User: What is the target, and where does the binder sit on it?

Target sequence: MHKQPPADVLAAFGCAEVPVRLEGGKGGTWRAGDIVLKPVEFAPETRWRAAALAEVAESAEFRIARPLRARDGEWIAGNRTSAGQPSLGWEASRLVTGRPDTSRPDDVIRAGIAFHQAIARLPRPGFLDFRTDPWAIGDRIAWAELPPEGSETAHSLLRPLLDARRPVESAAQAVHGDLPGNVLFAPGQPPAVIDWAVYWRPQAWAAAVAVADALCWYDATPGLIGRWAQLPEWRQLLIRALVYRIVTHDLAGHWTPGQVTAYQPAIAAVLS

Starting binder sequence: SEERARRFRAVRRVRRFLRRNGFDEDEIQEVVEIWAEDGGEAMIEFLAPYLSPDRLRELRRILRS

Advisor: The target is a TIGR02569 family protein from Actinomycetes, or possibly one domain of it. The site spans helices and loops, mixing the target's nonpolar F42, P44, F130 and L146 with its charged R47, R124, D129 and R140. The 65-residue minibinder meets it with helices 1 and 2. All structures here are predicted, and every binding outcome is inferred from them, not measured.

User: Binder R12 forms a salt bridge with target E149, and binder E33 lies against target F42, A43 and P44. Does the R12E, E33Q mutant bind more poorly than the start, as my colleague thinks?

Advisor: Yes, it is predicted to, so the start remains the working design. Q33 keeps those contacts and a hydrogen bond to the target's A43 backbone, while E12 trades the salt bridge for a hydrogen bond to target T132. The altered charges may be responsible, but the two effects cannot be separated.

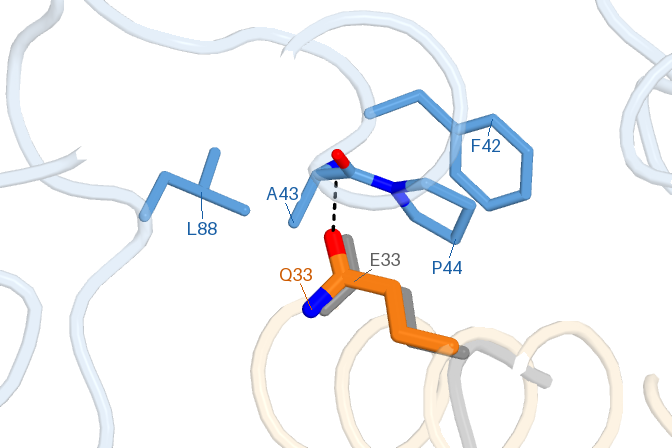
E33Q beside target F42, A43 and P44, with the old side chain gray, the new one orange and target residues blue. The close-ups each come from a single predicted structure, whose polar contacts are dashed; a bond that most other predictions lack is treated as absent in the text.

User: Binder R4 touches target R124, R7 touches target D129, and F8 nestles among target T132, I137, R140 and L146. Do R4D, R7K and F8N make the binder stickier?

Advisor: No, less sticky in the predictions. D4 gains a salt bridge to target R124 but sits near the like-charged D129, and K7 adds contact with target F130. N8 hydrogen-bonds to the target backbone at D129 and R131, which probably cannot repay the lost aromatic packing.

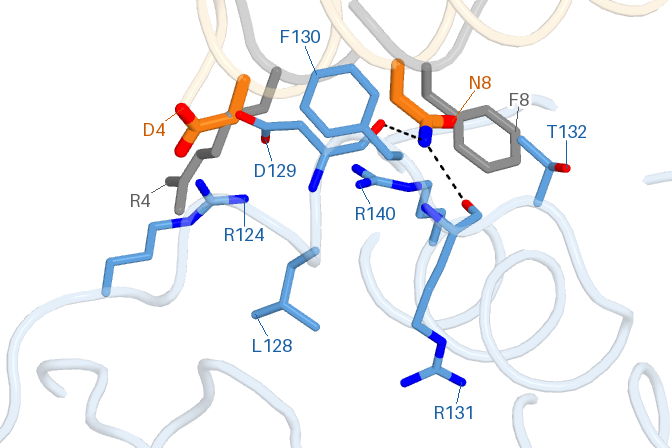
F8N and R4D near target R124, D129, R131 and R140.

User: Any binding penalty from R7I with E30Y? The old residues rest on target D129 and P86, respectively.

Advisor: None; it is a predicted bonus, and this becomes the working design. I7 covers target D129 and F130, while Y30 keeps target P86 and hydrogen-bonds to target R80. Nonpolar contact with the phenyl ring could help, as could a tyrosine that suits both proline and arginine.

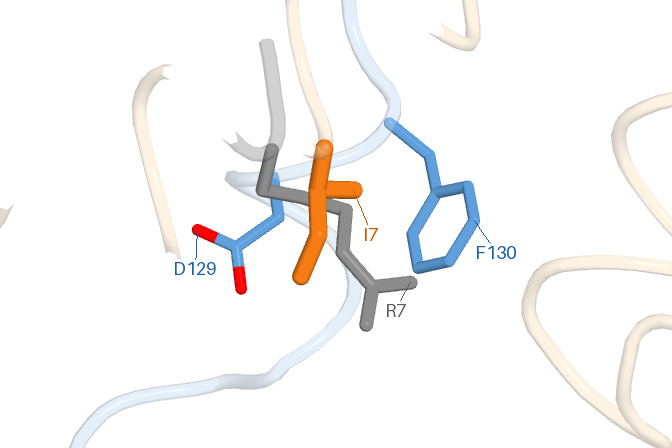
R7I beside target D129 and F130.

User: Binder R4 now touches target R124 and D129, and E37 lies on target P44 with a salt bridge to target R47. Good or bad for binding: R4A with E37H?

Advisor: Bad, by a large predicted margin. A4 only grazes target D129 and R140, and H37 makes no lasting contact. Losing the salt bridge is a likely cause, though alanine's meagre contact may contribute.

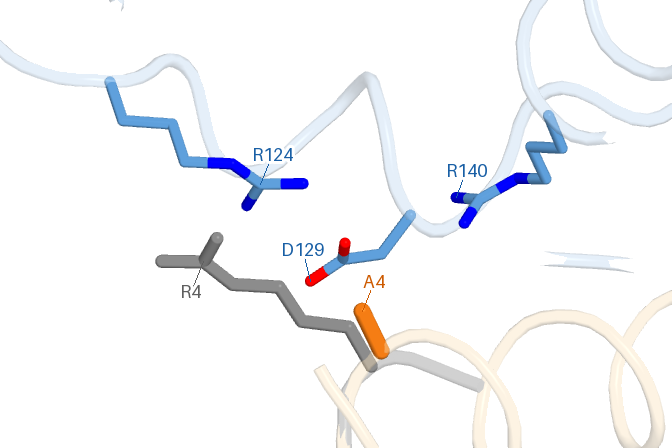
R4A near target R124, D129 and R140.

User: Is the R4S, A5L, E27Q mutant worth pursuing? R4 sits close to the like charge of target R124, while binder A5 and E27 have no steady partners.

Advisor: Yes, it is predicted to bind better, and all three substitutions join the working design. S4 hydrogen-bonds to target R124, D129 and R140, L5 reaches target L146, and Q27 stays off the interface. A small hydroxyl plausibly relieves repulsion in this charged cluster while leucine adds hydrophobic contact, but neither is tested alone.

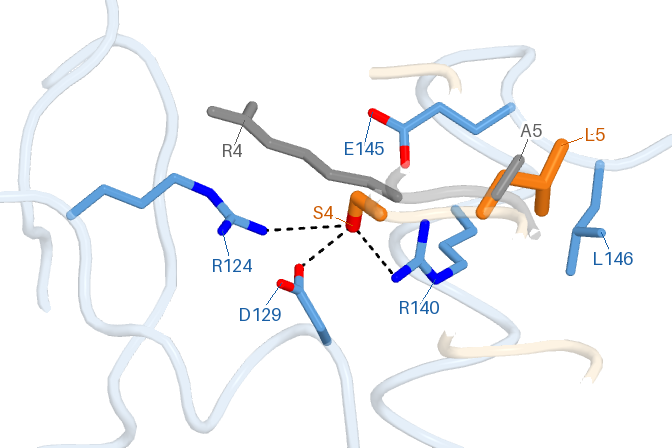
R4S and A5L with target R124, D129, R140 and L146.

User: Binder R9 has no regular contact, and V11 sits on target F130 and T132. Do R9L and V11T reduce the binder's hold?

Advisor: No, the modelled hold is about the same, and the working design stays. L9 remains unengaged and T11 keeps both partners, although binder L5 loses target L146. Threonine probably fits because it shares valine's branched shape.

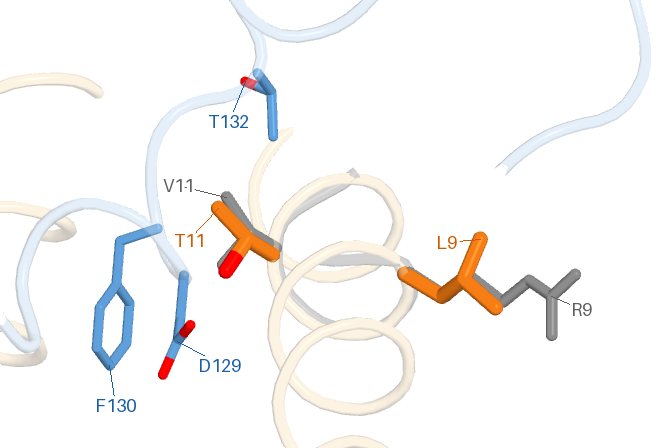
V11T and R9L with target D129, F130 and T132.

User: Binder R15 hydrogen-bonds to target T132, V32 touches target F42, and W35 leans on target F130. My colleague expects poorer binding from R15D, V32M and W35I. Is that so?

Advisor: Yes, predicted binding is far poorer. D15 and I35 retain their partners, but M32 only brushes the target. Binder S4 also loses its bond to target R140, and binder L5 leaves target L146. The changes in charge and shape may together shift how the helices sit.

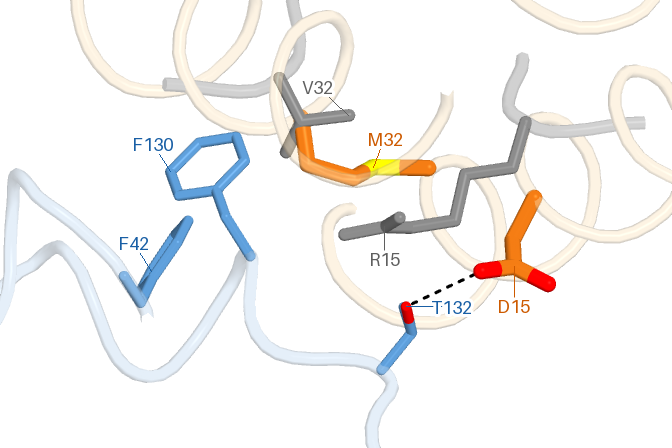
R15D and V32M near target F42, F130 and T132.

User: Neither F23, in a binder loop, nor D26, in helix 2, steadily touches the target. Do F23L and D26A make the binder stickier?

Advisor: No, it is computed to be about equally sticky, so neither is kept. The new residues also make no steady contact, which probably explains it, although binder V32 loses target F42.

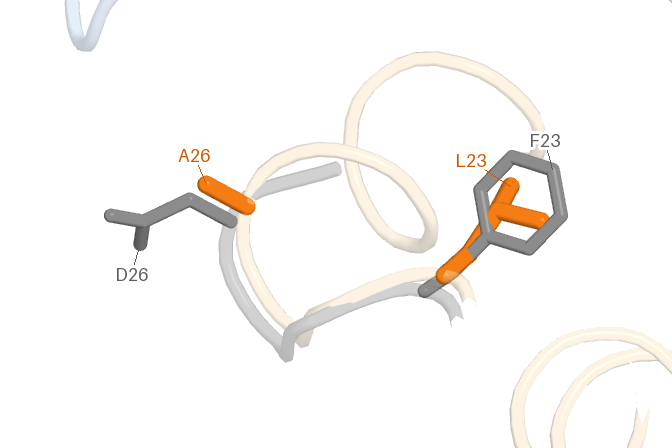
F23L and D26A, with no target residue near enough to draw.

User: Any penalty from D26A with F46Y in helix 3 and P53E in helix 4? None of the old residues engages the target.

Advisor: None predicted, and no bonus either. Y46 just skims target P86, and the other two remain unengaged, so they seem too peripheral to matter. The working design is unchanged.

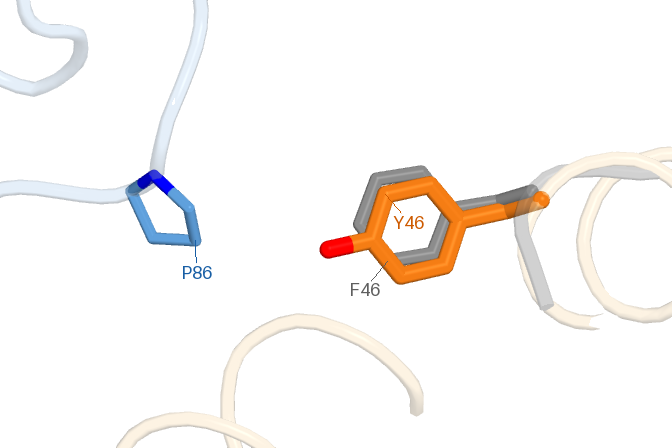
F46Y near target P86.

User: Binder D24 and D38 also lack steady contacts. Good or bad: D24T with D38E?

Advisor: Neither, by prediction, and they are not carried forward. T24 and E38 find no partner, so the target presumably senses little of the removed charge or longer side chain.

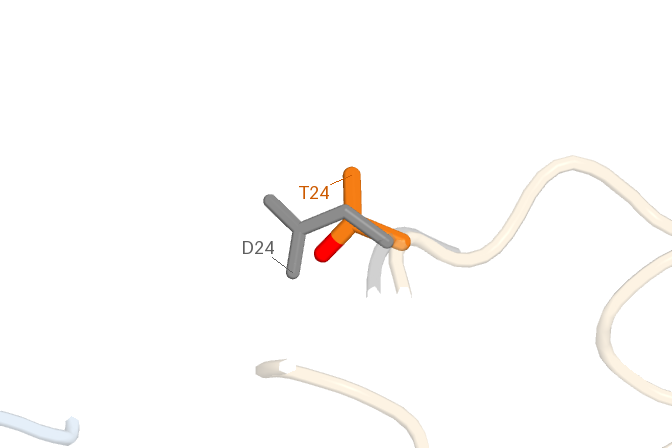
D24T, with no target residue near enough to draw.

User: Is V11T with F46Y and S52P worth pursuing? Of the old residues only V11 makes contact, with target F130 and T132.

Advisor: Not for binding, which is expected to stay about level. T11 again keeps both contacts, Y46 grazes target P86, and P52 sits in a loop off the interface. This supports threonine as a tolerated stand-in for valine.

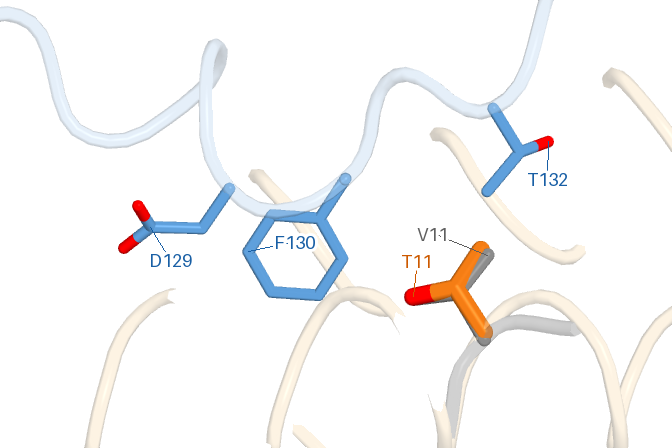
V11T beside target D129, F130 and T132.

User: Binder F8 touches target R131, T132, I137, R140 and L146, V11 touches target F130 and T132, and E33 spans target F42 to P44. Do F8Y, V11P and E33V reduce the hold?

Advisor: Yes, the predicted hold is greatly reduced. The binder cannot be placed reliably, so no contacts explain the result. Proline may disrupt helix 1, tyrosine's hydroxyl may crowd its neighbours, and valine's side chain cannot hydrogen-bond, but these are conjectures.

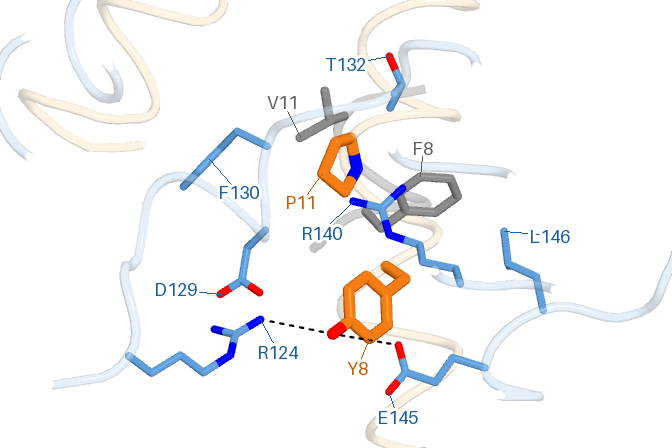
F8Y and V11P with target F130, T132, R140 and L146.

User: Binder N21, D26 and D38 have no steady partners. Does the N21Q, D26A, D38K mutant bind more poorly, as my colleague suspects?

Advisor: No, predicted binding is comparable, and the working design stands. A26 faintly touches target P86, while Q21 and K38 stay unengaged. Binder position 38 apparently accepts either charge.

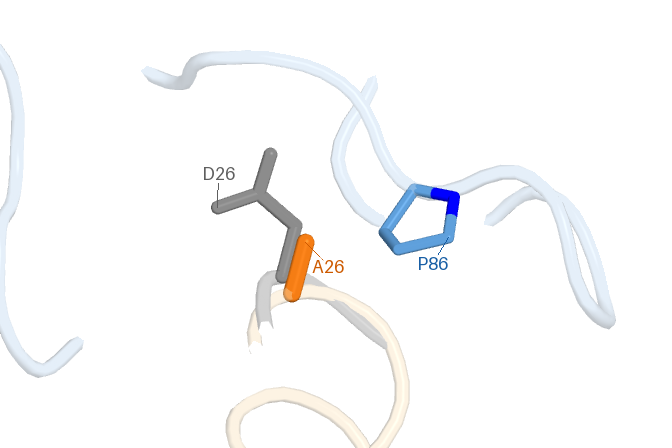
D26A near target P86.

User: Binder R15, Q29 and E33 hydrogen-bond to the target's T132, E41 backbone and A43 backbone, respectively. Do R15Y, Q29F and E33L make it stickier?

Advisor: No, far less sticky as modelled. Those bonds vanish: Y15 has no steady partner, F29 meets target L88, and L33 rests on target A43 and P44. Binder A36 and E37 also lose packing against target P44. Hydrophobic bulk seems a poor replacement for polar groups that may position helix 2.

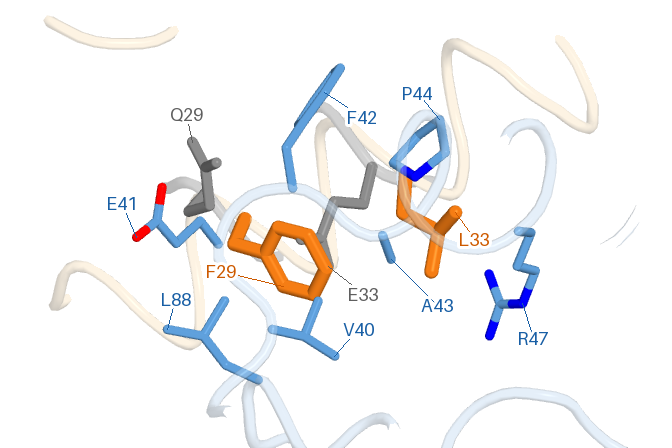
E33L and Q29F with target E41, F42, A43, P44 and L88.

User: Binder L5 touches target L146, V11 touches target F130 and T132, and E37 pairs with target R47. Any penalty from L5H, V11L and E37I?

Advisor: Yes, a large predicted penalty. H5 merely brushes target E145, L11 keeps its partners, and I37 touches target P44 without the salt bridge. Binder S4 loses its bonds to target R124 and R140. As with E37H, the missing charge is a suspect, but the helix 1 substitutions may share the blame.

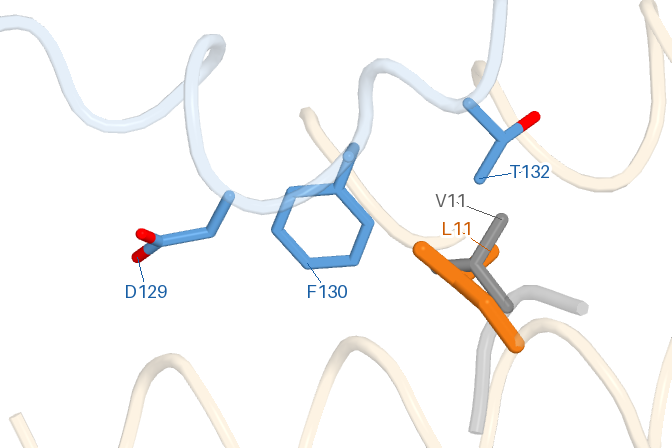
V11L beside target D129, F130 and T132.

User: Which design is best overall?

Advisor: The one carrying R4S, A5L, R7I, E27Q and E30Y. It is predicted to bind far better than the start, with a confidently modelled interface.

Final sequence: SEESLRIFRAVRRVRRFLRRNGFDEDQIQYVVEIWAEDGGEAMIEFLAPYLSPDRLRELRRILRS

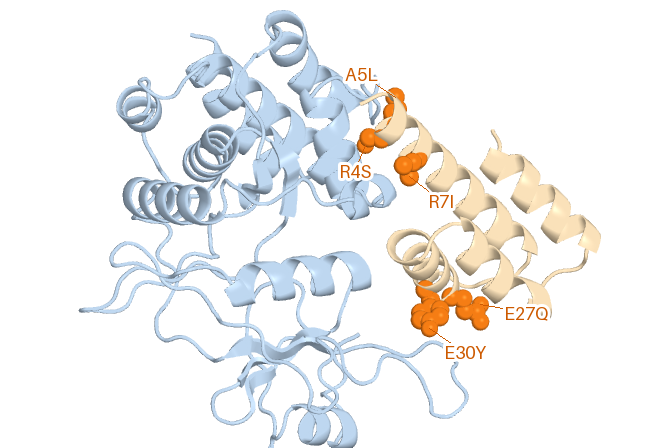
The final complex, with the target pale blue, the binder pale orange and side chains that differ from the start as orange spheres.

User: What does this target want from a binder?

Advisor: On binder helix 1, the predictions favor a small hydrogen-bonding residue at 4 for target R124, D129 and R140, and aliphatic residues at 5 and 7 for target L146 and F130. They favor phenylalanine at 8, valine or threonine at 11, and keeping the arginines at 12 and 15 beside target T132.

On helix 2, they favor binder Q29 and E33 for the target backbone, Y30 for target R80 and P86, and E37 for target R47. Binder V32, W35 and A36 supply nonpolar cover for target F42, F130 and P44. Substitutions away from this face make little predicted difference.

The predictions argue against losing the acid at 37, making 29 and 33 hydrophobic, removing the ring at 8, or putting proline at 11. Every mutant combines substitutions, so each preference for a single position remains an inference.